# Fitting an antibody to an Acidianus SWIM-type domain protein

Our target was a SWIM-type domain-containing protein from Acidianus, possibly just one domain of it: MEKSRLLRKAKLAVENKRIVKIEVENSFLSVYIFLTNDIRRHRDHIMTENSCDCKYFIFNKIYLNKCFCYHVLALKYSLESEKNIITIKTDFSTFNQILLEIYNYGKSLKLRKLIYT

Our starting binder was this antibody Fv: VH: QVQLVQSGAEVKKPGASVKVSCKASGYDLRDWFIHWVRQAPGQRLEWMGWIFIDDGETKYSQKFQGRVTITRDTSASTAYMELSSLRSEDTAVYYCAGVDIGYPIIRFFEYWGQGTLVTVSS VL: DIQMTQSPSTLSASVGDRVTITCRASQSISNRLAWYQQKPGKAPKLLIYDASSLLSGVPSRFSGSGSGTEFTLTISSLQPDDFATYYCQQHIDGTSTFGQGTKVEIK

Co-folded model of the target and the binder:
Amino acid sequence: MEKSRLLRKAKLAVENKRIVKIEVENSFLSVYIFLTNDIRRHRDHIMTENSCDCKYFIFNKIYLNKCFCYHVLALKYSLESEKNIITIKTDFSTFNQILLEIYNYGKSLKLRKLIYT
Amino acid sequence: QVQLVQSGAEVKKPGASVKVSCKASGYDLRDWFIHWVRQAPGQRLEWMGWIFIDDGETKYSQKFQGRVTITRDTSASTAYMELSSLRSEDTAVYYCAGVDIGYPIIRFFEYWGQGTLVTVSS
Amino acid sequence: DIQMTQSPSTLSASVGDRVTITCRASQSISNRLAWYQQKPGKAPKLLIYDASSLLSGVPSRFSGSGSGTEFTLTISSLQPDDFATYYCQQHIDGTSTFGQGTKVEIK
Repeated sequence: MEKSRLLRKAKLAVENKRIVKIEVENSFLSVYIFLTNDIRRHRDHIMTENSCDCKYFIFNKIYLNKCFCYHVLALKYSLESEKNIITIKTDFSTFNQILLEIYNYGKSLKLRKLIYT
Repeated sequence: QVQLVQSGAEVKKPGASVKVSCKASGYDLRDWFIHWVRQAPGQRLEWMGWIFIDDGETKYSQKFQGRVTITRDTSASTAYMELSSLRSEDTAVYYCAGVDIGYPIIRFFEYWGQGTLVTVSS
Repeated sequence: DIQMTQSPSTLSASVGDRVTITCRASQSISNRLAWYQQKPGKAPKLLIYDASSLLSGVPSRFSGSGSGTEFTLTISSLQPDDFATYYCQQHIDGTSTFGQGTKVEIK
């Protein structure tokens, strides 16, 4: 029941193109960002294929060993279906700026600008 | 409802310059790209360049590089396009078009100004 | 620059017809393509973005398809309001190119 609701949210998020893969230059590091669509309620989230920095993931998956958050479910769905992941490549300086903006402001305008251009 | 309002029509002589404004009344454009697109009579739409309002970064079409300058006044929510060394073939309607890079990220021109006719004649 | 070629240049059709307009890119643009409608004396109006995504408020009779170099705009049942000129646009790597347009006229 709860997993079914999260999967519906995840599929909608994929349809709305909210997942960005960042490939860092001269590294095997790849990080995923889940873009917020409402900064007043949510922030950009930093993900791997099996982790997220959101409160739901920390409490439910890490503490309680229950379901992934819908952000990670969306990423898993996107990877399975090979659709709607935006991929960008950055150097480490740009990647660090993106992370600092997410930390300081809850979303990265630099990331959005890179996606656009 | 965001509306982009452009300055009025202009008549110029060859060799002059023109500066067209594009204003969003009552809205903050910091998260916006403003593009400039022109359309000569009976011709296709022709992209000229963009500015990102927050940082003032610009990119210009190769065709217009050296003749076009795009600027902004962030506090006035206004962008400007200046085209220099005008020729008769620059006679066109000049549009501004806006892209809010919030959610969803639409990379295409959702918001358009009404257009500004620039006529270049001797 | 990426060249965008539309076909046909002009299309005569009747209300109720299924209309298909094509757009070809000179190189792959993935799904970075939009379709616009323009009526005389008016600014273009965005209909479809990312090849197939319908903008909110645009009638469902409009649809887009394609990827790479070949794209189509389809109007499933032409309405009187749909007689206009249609443009495709690519936007990749921070630059844009428009097709030459397809005028849809009453038959």

All structures and binding effects here came from computation, not from experiment. Antibody residues carry H: for the heavy chain or L: for the light, and target residues have no prefix. Numbering runs sequentially along each chain, without an antibody scheme.

Let's begin with the site. The starting antibody sat against a helical surface bearing Leu109, Arg112, Lys113 and Tyr116. Its heavy-chain loop CDR-H2 met Leu109 and Lys113, while CDR-H3 covered all four residues and reached across to Asn16 and Asn37. Side chains from both chains surrounded Tyr116.

## Step 1: H:D54N + H:I101F

With H:D54N + H:I101F, predicted affinity was lower than at the start. H:Asp54 in CDR-H2 had rested against Leu109, and H:Ile101 in CDR-H3 had nestled among Leu109, Arg112, Lys113 and Tyr116. A phenyl ring may have been too bulky there, but the variant had no reliable pose, and the lost charge could also have mattered.

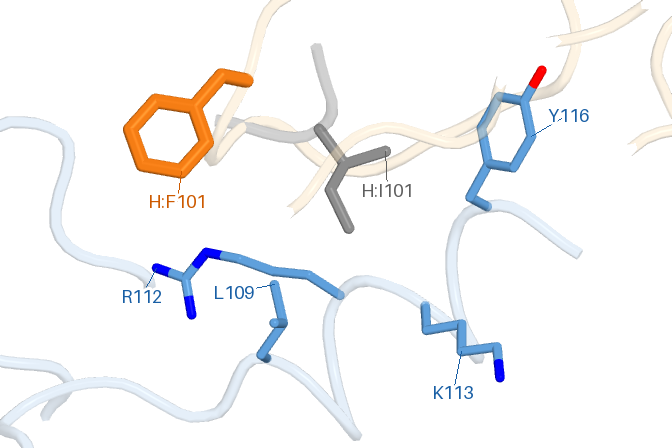
H:I101F overlaid on the earlier pose beside Leu109, Arg112, Lys113 and Tyr116, with the old side chain gray, the new one orange and target residues blue. Only one of the repeated predictions is pictured each time, with dashes for its possible hydrogen bonds; the description keeps to bonds found in a majority of the models.

## Step 2: H:F52L + L:G94S

The pair H:F52L + L:G94S ranked far lower than the starting design. The ring of H:Phe52 in CDR-H2 had lain against Leu109 and Lys113, whereas L:Gly94 in CDR-L3 had only grazed Thr117. The new contacts were uncertain. Leucine plausibly covered less of the helix, although serine may also have disturbed its own loop.

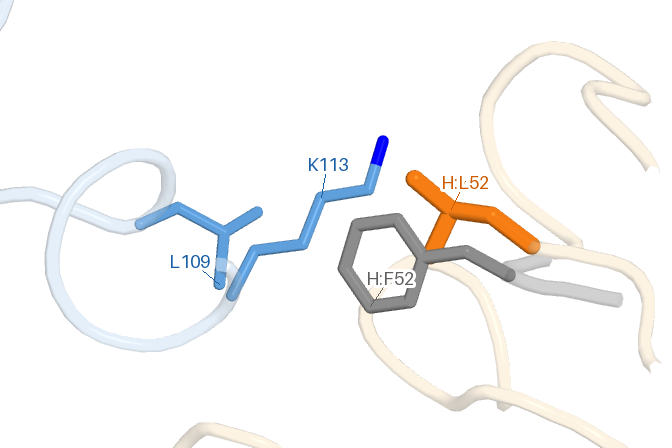
H:F52L placed on the earlier pose, with Leu109 and Lys113.

## Step 3: L:R32Y + L:G94R

Two light-chain mutations, L:R32Y + L:G94R, were predicted to weaken binding greatly. L:Arg32 in CDR-L1 had just brushed Ile115, as L:Gly94 had Thr117. Such faint contacts hardly explained the loss, and no dependable pose emerged. Perhaps the loop needed glycine's flexibility, but that position never changed alone.

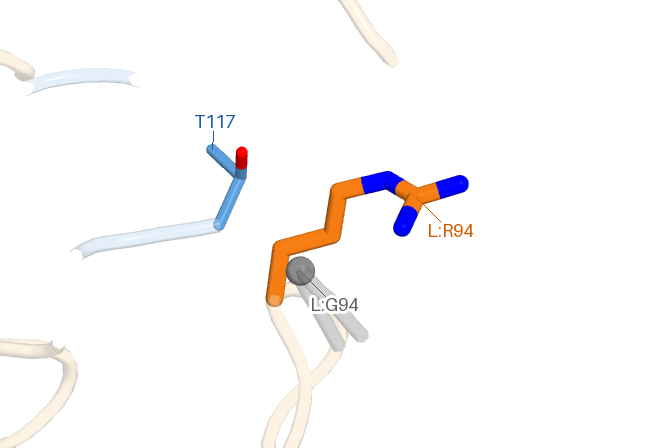
L:G94R superimposed on the earlier pose near Thr117.

## Step 4: H:F52W + H:I106L

After H:F52W + H:I106L, the modelled interface deteriorated sharply. H:Ile106 in CDR-H3 had made no persistent contact, so suspicion fell on the ring facing Leu109 and Lys113. Tryptophan may have been too large where leucine was too small. With paired mutations and no trustworthy pose, that remained an inference.

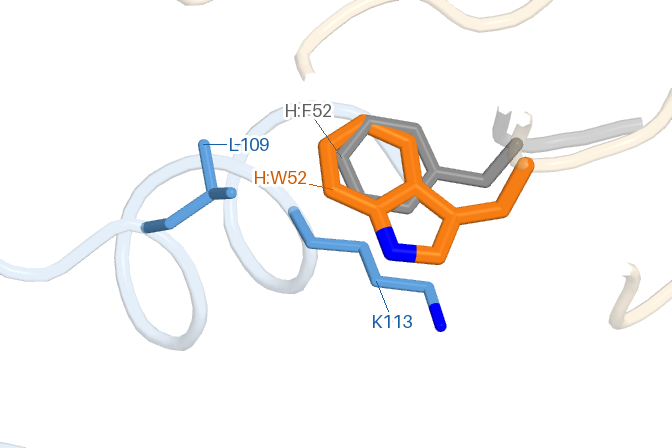
H:F52W laid over the earlier pose, beside Leu109 and Lys113.

## Step 5: H:D55N + H:I101L

Next came H:D55N + H:I101L, and the modelled interaction got much weaker. Asparagine lacked the charge with which H:Asp55 in CDR-H2 had formed a salt bridge to Lys113. Leucine moved the branch point of a side chain fitted closely against the helix. Either could have been costly, and the variant could not be placed with confidence.

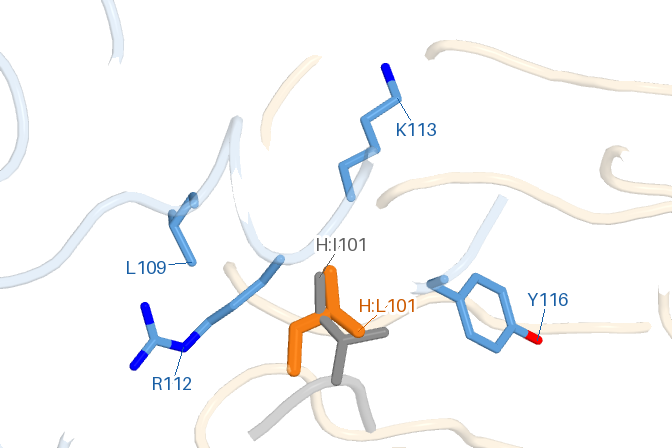
H:I101L among Leu109, Arg112, Lys113 and Tyr116.

## Step 6: H:D54H + H:D55E

H:D54H + H:D55E left predicted affinity about the same, so neither mutation was kept. Histidine leaned on Leu109 as aspartate had, and glutamate preserved the salt bridge to Lys113. Apparently H:54 did not have to be acidic, and H:55 could accommodate a longer acid.

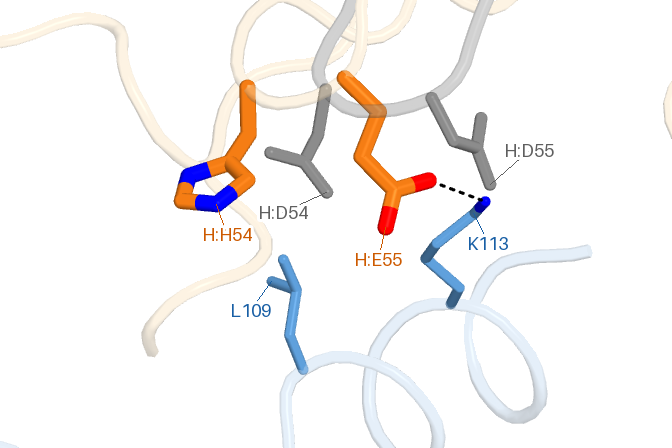
H:D54H and H:D55E with Leu109 and Lys113.

## Step 7: H:D54G + H:I106V

The variant H:D54G + H:I106V ranked lower than the start. Glycine left no side chain to meet Leu109 and may have loosened CDR-H2, while valine shortened a residue with no lasting target contact. No convincing pose was available to distinguish their effects.

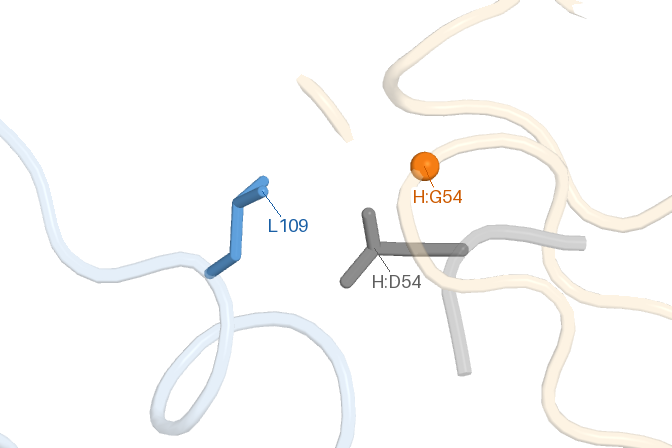
H:D54G next to Leu109.

## Step 8: H:W50L + H:R107T

For H:W50L + H:R107T, predicted affinity was far lower. H:Arg107 in CDR-H3 had hydrogen-bonded to the Ile115 backbone and pressed against Tyr116, and H:Trp50 in CDR-H2 had skimmed Thr117. Threonine probably lacked arginine's reach, and losing the tryptophan may have undermined neighbouring loops, though the new arrangement was unresolved.

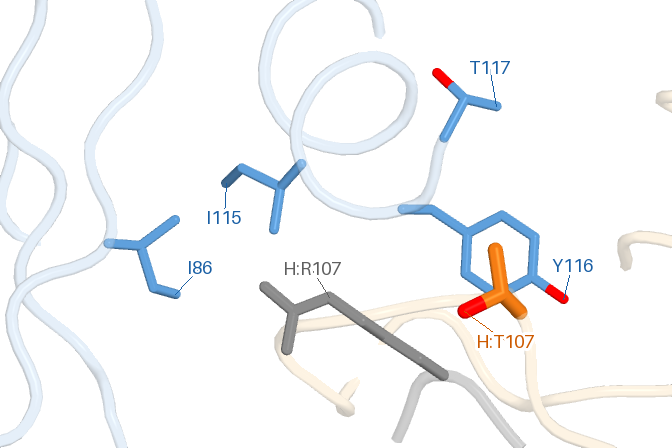
H:R107T set onto the earlier pose, with Ile86, Ile115, Tyr116 and Thr117.

## Step 9: H:Y103G + L:D93H

H:Y103G + L:D93H ranked roughly level with the start and was not carried forward. H:Tyr103 in CDR-H3 had hydrogen-bonded to Asn16 and lain against both Asn16 and Asn37, whereas glycine held no stable contact. In CDR-L3, L:His93 touched Thr117 as lightly as aspartate had. So a modelled hydrogen bond could vanish at little apparent cost, perhaps because water could replace it.

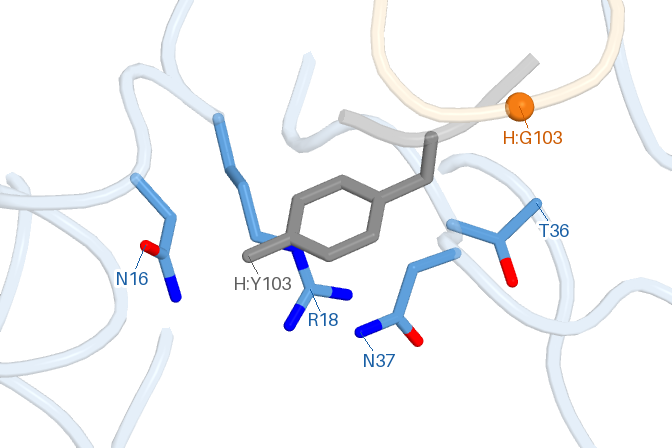
H:Y103G with Asn16, Arg18, Thr36 and Asn37.

## Step 10: H:F52L + L:S53Q

With H:F52L + L:S53Q, the modelled interaction became far weaker. L:Ser53 in CDR-L2 had no regular target contact to lose, and the variant's pose was uncertain. H:F52L had now fared badly with two different partners, which suggested, without proving, that Leu109 and Lys113 favored phenylalanine's flat ring.

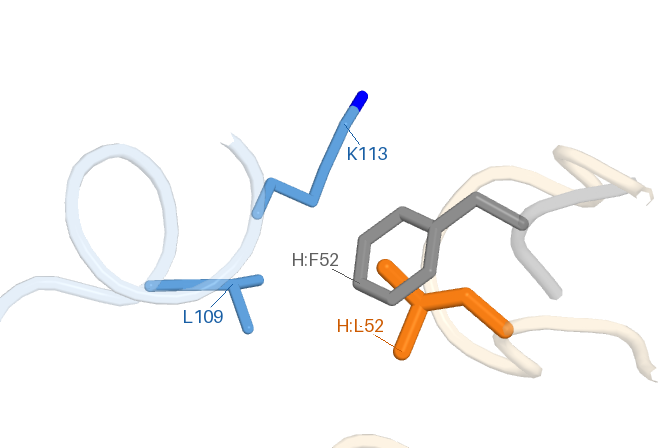
H:F52L beside Leu109 and Lys113.

## Step 11: L:S53R + L:L55Q

The CDR-L2 mutations L:S53R + L:L55Q were predicted to strengthen binding, and both entered the best design so far. Unlike serine, L:Arg53 reached the target, hydrogen-bonding to Asn16 and the backbone of Glu15. Neither leucine nor glutamine at L:55 made a consistent contact. Arginine's length and hydrogen-bond donors therefore offered the likelier explanation, though it was not tested alone.

CDR-H3 contacts shifted too. H:Pro104 met Thr36, and H:Ile106 settled against Tyr116 as H:Arg107 lost its packing there.

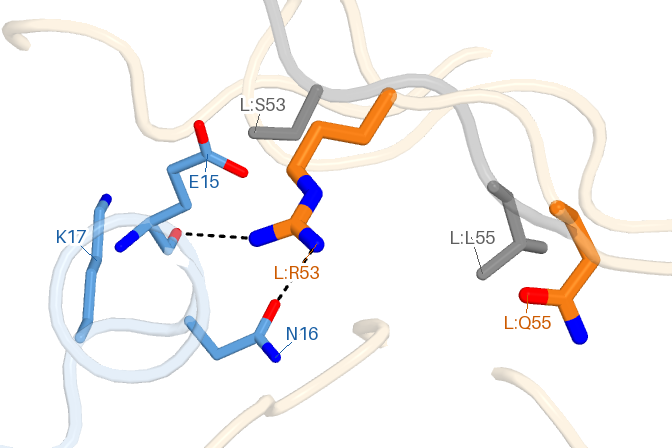
L:S53R and L:L55Q with Glu15, Asn16 and Lys17.

## Step 12: H:D31Y + L:H91W

On adding H:D31Y + L:H91W, the modelled interface improved, making this the best design so far. In CDR-H1, H:Tyr31 gave up aspartate's salt bridge to Lys107, kept the Leu109 contact and extended to Ile39 and Arg40 in a target loop. In CDR-L3, L:Trp91 lay against Tyr116 as histidine had and added a hydrogen bond to its backbone.

Notice what happened nearby. H:Asp100 formed a salt bridge with Arg40, H:Gly102 made a backbone-to-backbone hydrogen bond with Ile39, and H:Tyr103 met Asp38. In exchange, H:Phe33 lost Lys113, H:Pro104 lost Thr36, and L:Arg53 lost its bond to Asn16. The larger rings seemed to help the antibody span helix and loop, but neither could take sole credit.

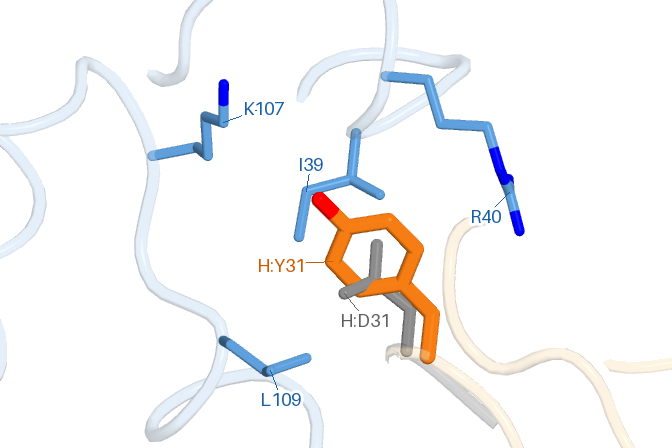
H:D31Y with Ile39, Arg40, Lys107 and Leu109.

## Step 13: H:Y31N + L:D50Y

H:Y31N + L:D50Y ranked far lower than the best design so far. H:Asn31 retained Leu109 but no longer reached Ile39 or Arg40. The CDR-H3 contacts with Asp38, Ile39 and Arg40 disappeared too, although H:Phe33 regained Lys113.

In CDR-L2, L:Asp50 had originally formed a salt bridge with Lys17 but by now only brushed it, as did tyrosine. The pattern suggested that H:Tyr31 supported the wider contact with the loop, though the lost acid may have contributed.

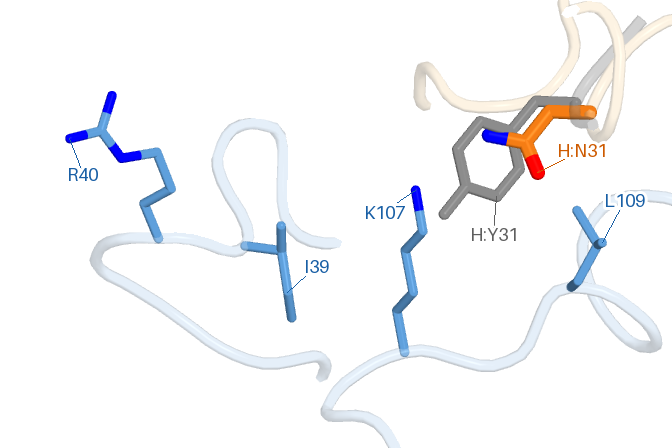
H:Y31N alongside Ile39, Arg40, Lys107 and Leu109.

## Step 14: H:R30F + H:Y31W

The neighbouring mutations H:R30F + H:Y31W were predicted to weaken binding severely. H:Arg30 had scarcely met Leu109, while H:Tyr31 had linked it with Ile39 and Arg40. Tryptophan may have overfilled that space, or phenylalanine may have reshaped CDR-H1. No reliable pose settled the question.

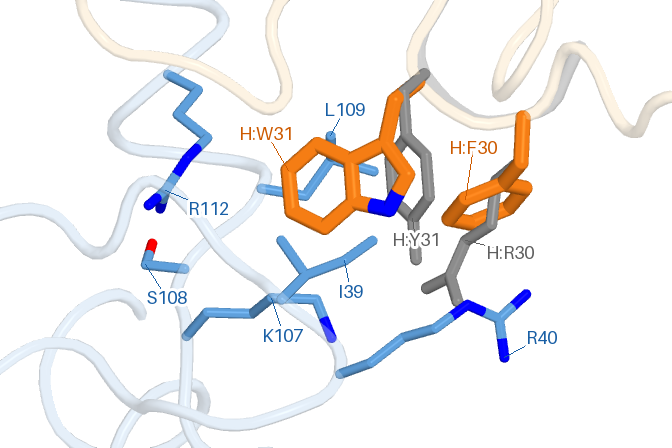
H:R30F and H:Y31W with Ile39, Arg40, Lys107, Ser108, Leu109 and Arg112.

## Step 15: H:R30E + L:W91N

Under H:R30E + L:W91N, the modelled interface deteriorated greatly. The new contacts were unclear, but asparagine probably could not reproduce tryptophan's combination of broad packing and a backbone hydrogen bond at Tyr116. Both variants lacking H:Arg30 had fallen steeply, so it may have mattered more than its faint contact implied.

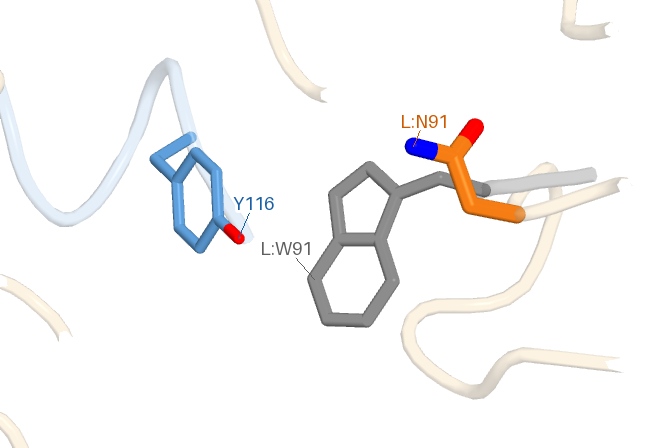
L:W91N beside Tyr116.

## What this target wanted from a binder

The overall best design came from step 12 and carried H:D31Y + L:S53R + L:L55Q + L:H91W. It ranked far higher than the start, with moderate confidence in its predicted interface.

Here is its sequence: VH: QVQLVQSGAEVKKPGASVKVSCKASGYDLRYWFIHWVRQAPGQRLEWMGWIFIDDGETKYSQKFQGRVTITRDTSASTAYMELSSLRSEDTAVYYCAGVDIGYPIIRFFEYWGQGTLVTVSS VL: DIQMTQSPSTLSASVGDRVTITCRASQSISNRLAWYQQKPGKAPKLLIYDASRLQSGVPSRFSGSGSGTEFTLTISSLQPDDFATYYCQQWIDGTSTFGQGTKVEIK

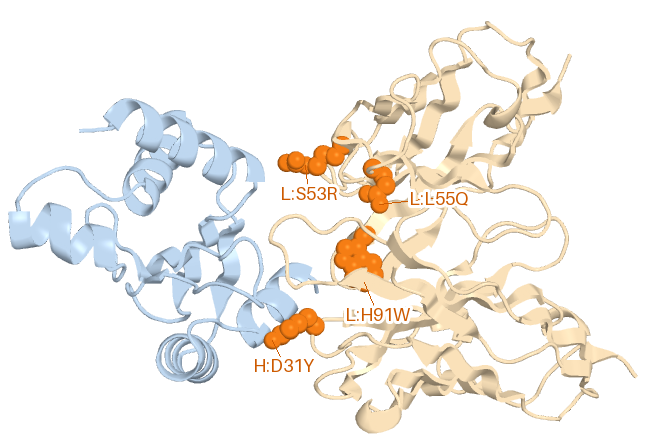
The whole final complex, with the target pale blue, the binder pale orange and side chains that differ from the start as orange spheres.

So what should we take away? At the helix, the predictions favored closely fitted hydrophobic side chains, with H:Phe52 against Leu109 and Lys113 and H:Ile101 against Arg112 and Tyr116. Acids at H:55 and H:57 paired with Lys113. Tyr116 was enclosed by aromatic and aliphatic residues, with hydrogen bonds from H:His35 and L:Trp91.

Beyond that core, they favored designs with more reach. Tyrosine at H:31 engaged the Ile39–Arg40 loop, supported by the charge of H:Asp100 and the backbone of H:Gly102. At L:53, arginine supplied a long hydrogen-bond donor for the Glu15 backbone.

They disfavored variants that resized H:Phe52, reshaped H:Ile101, neutralized H:Asp55, shrank H:Trp50 and H:Arg107, or replaced H:Tyr31 or L:Trp91. Even the lightly engaged H:Arg30 and L:Gly94 deserved caution. Because every step changed two residues, each of these single-position preferences remained an inference.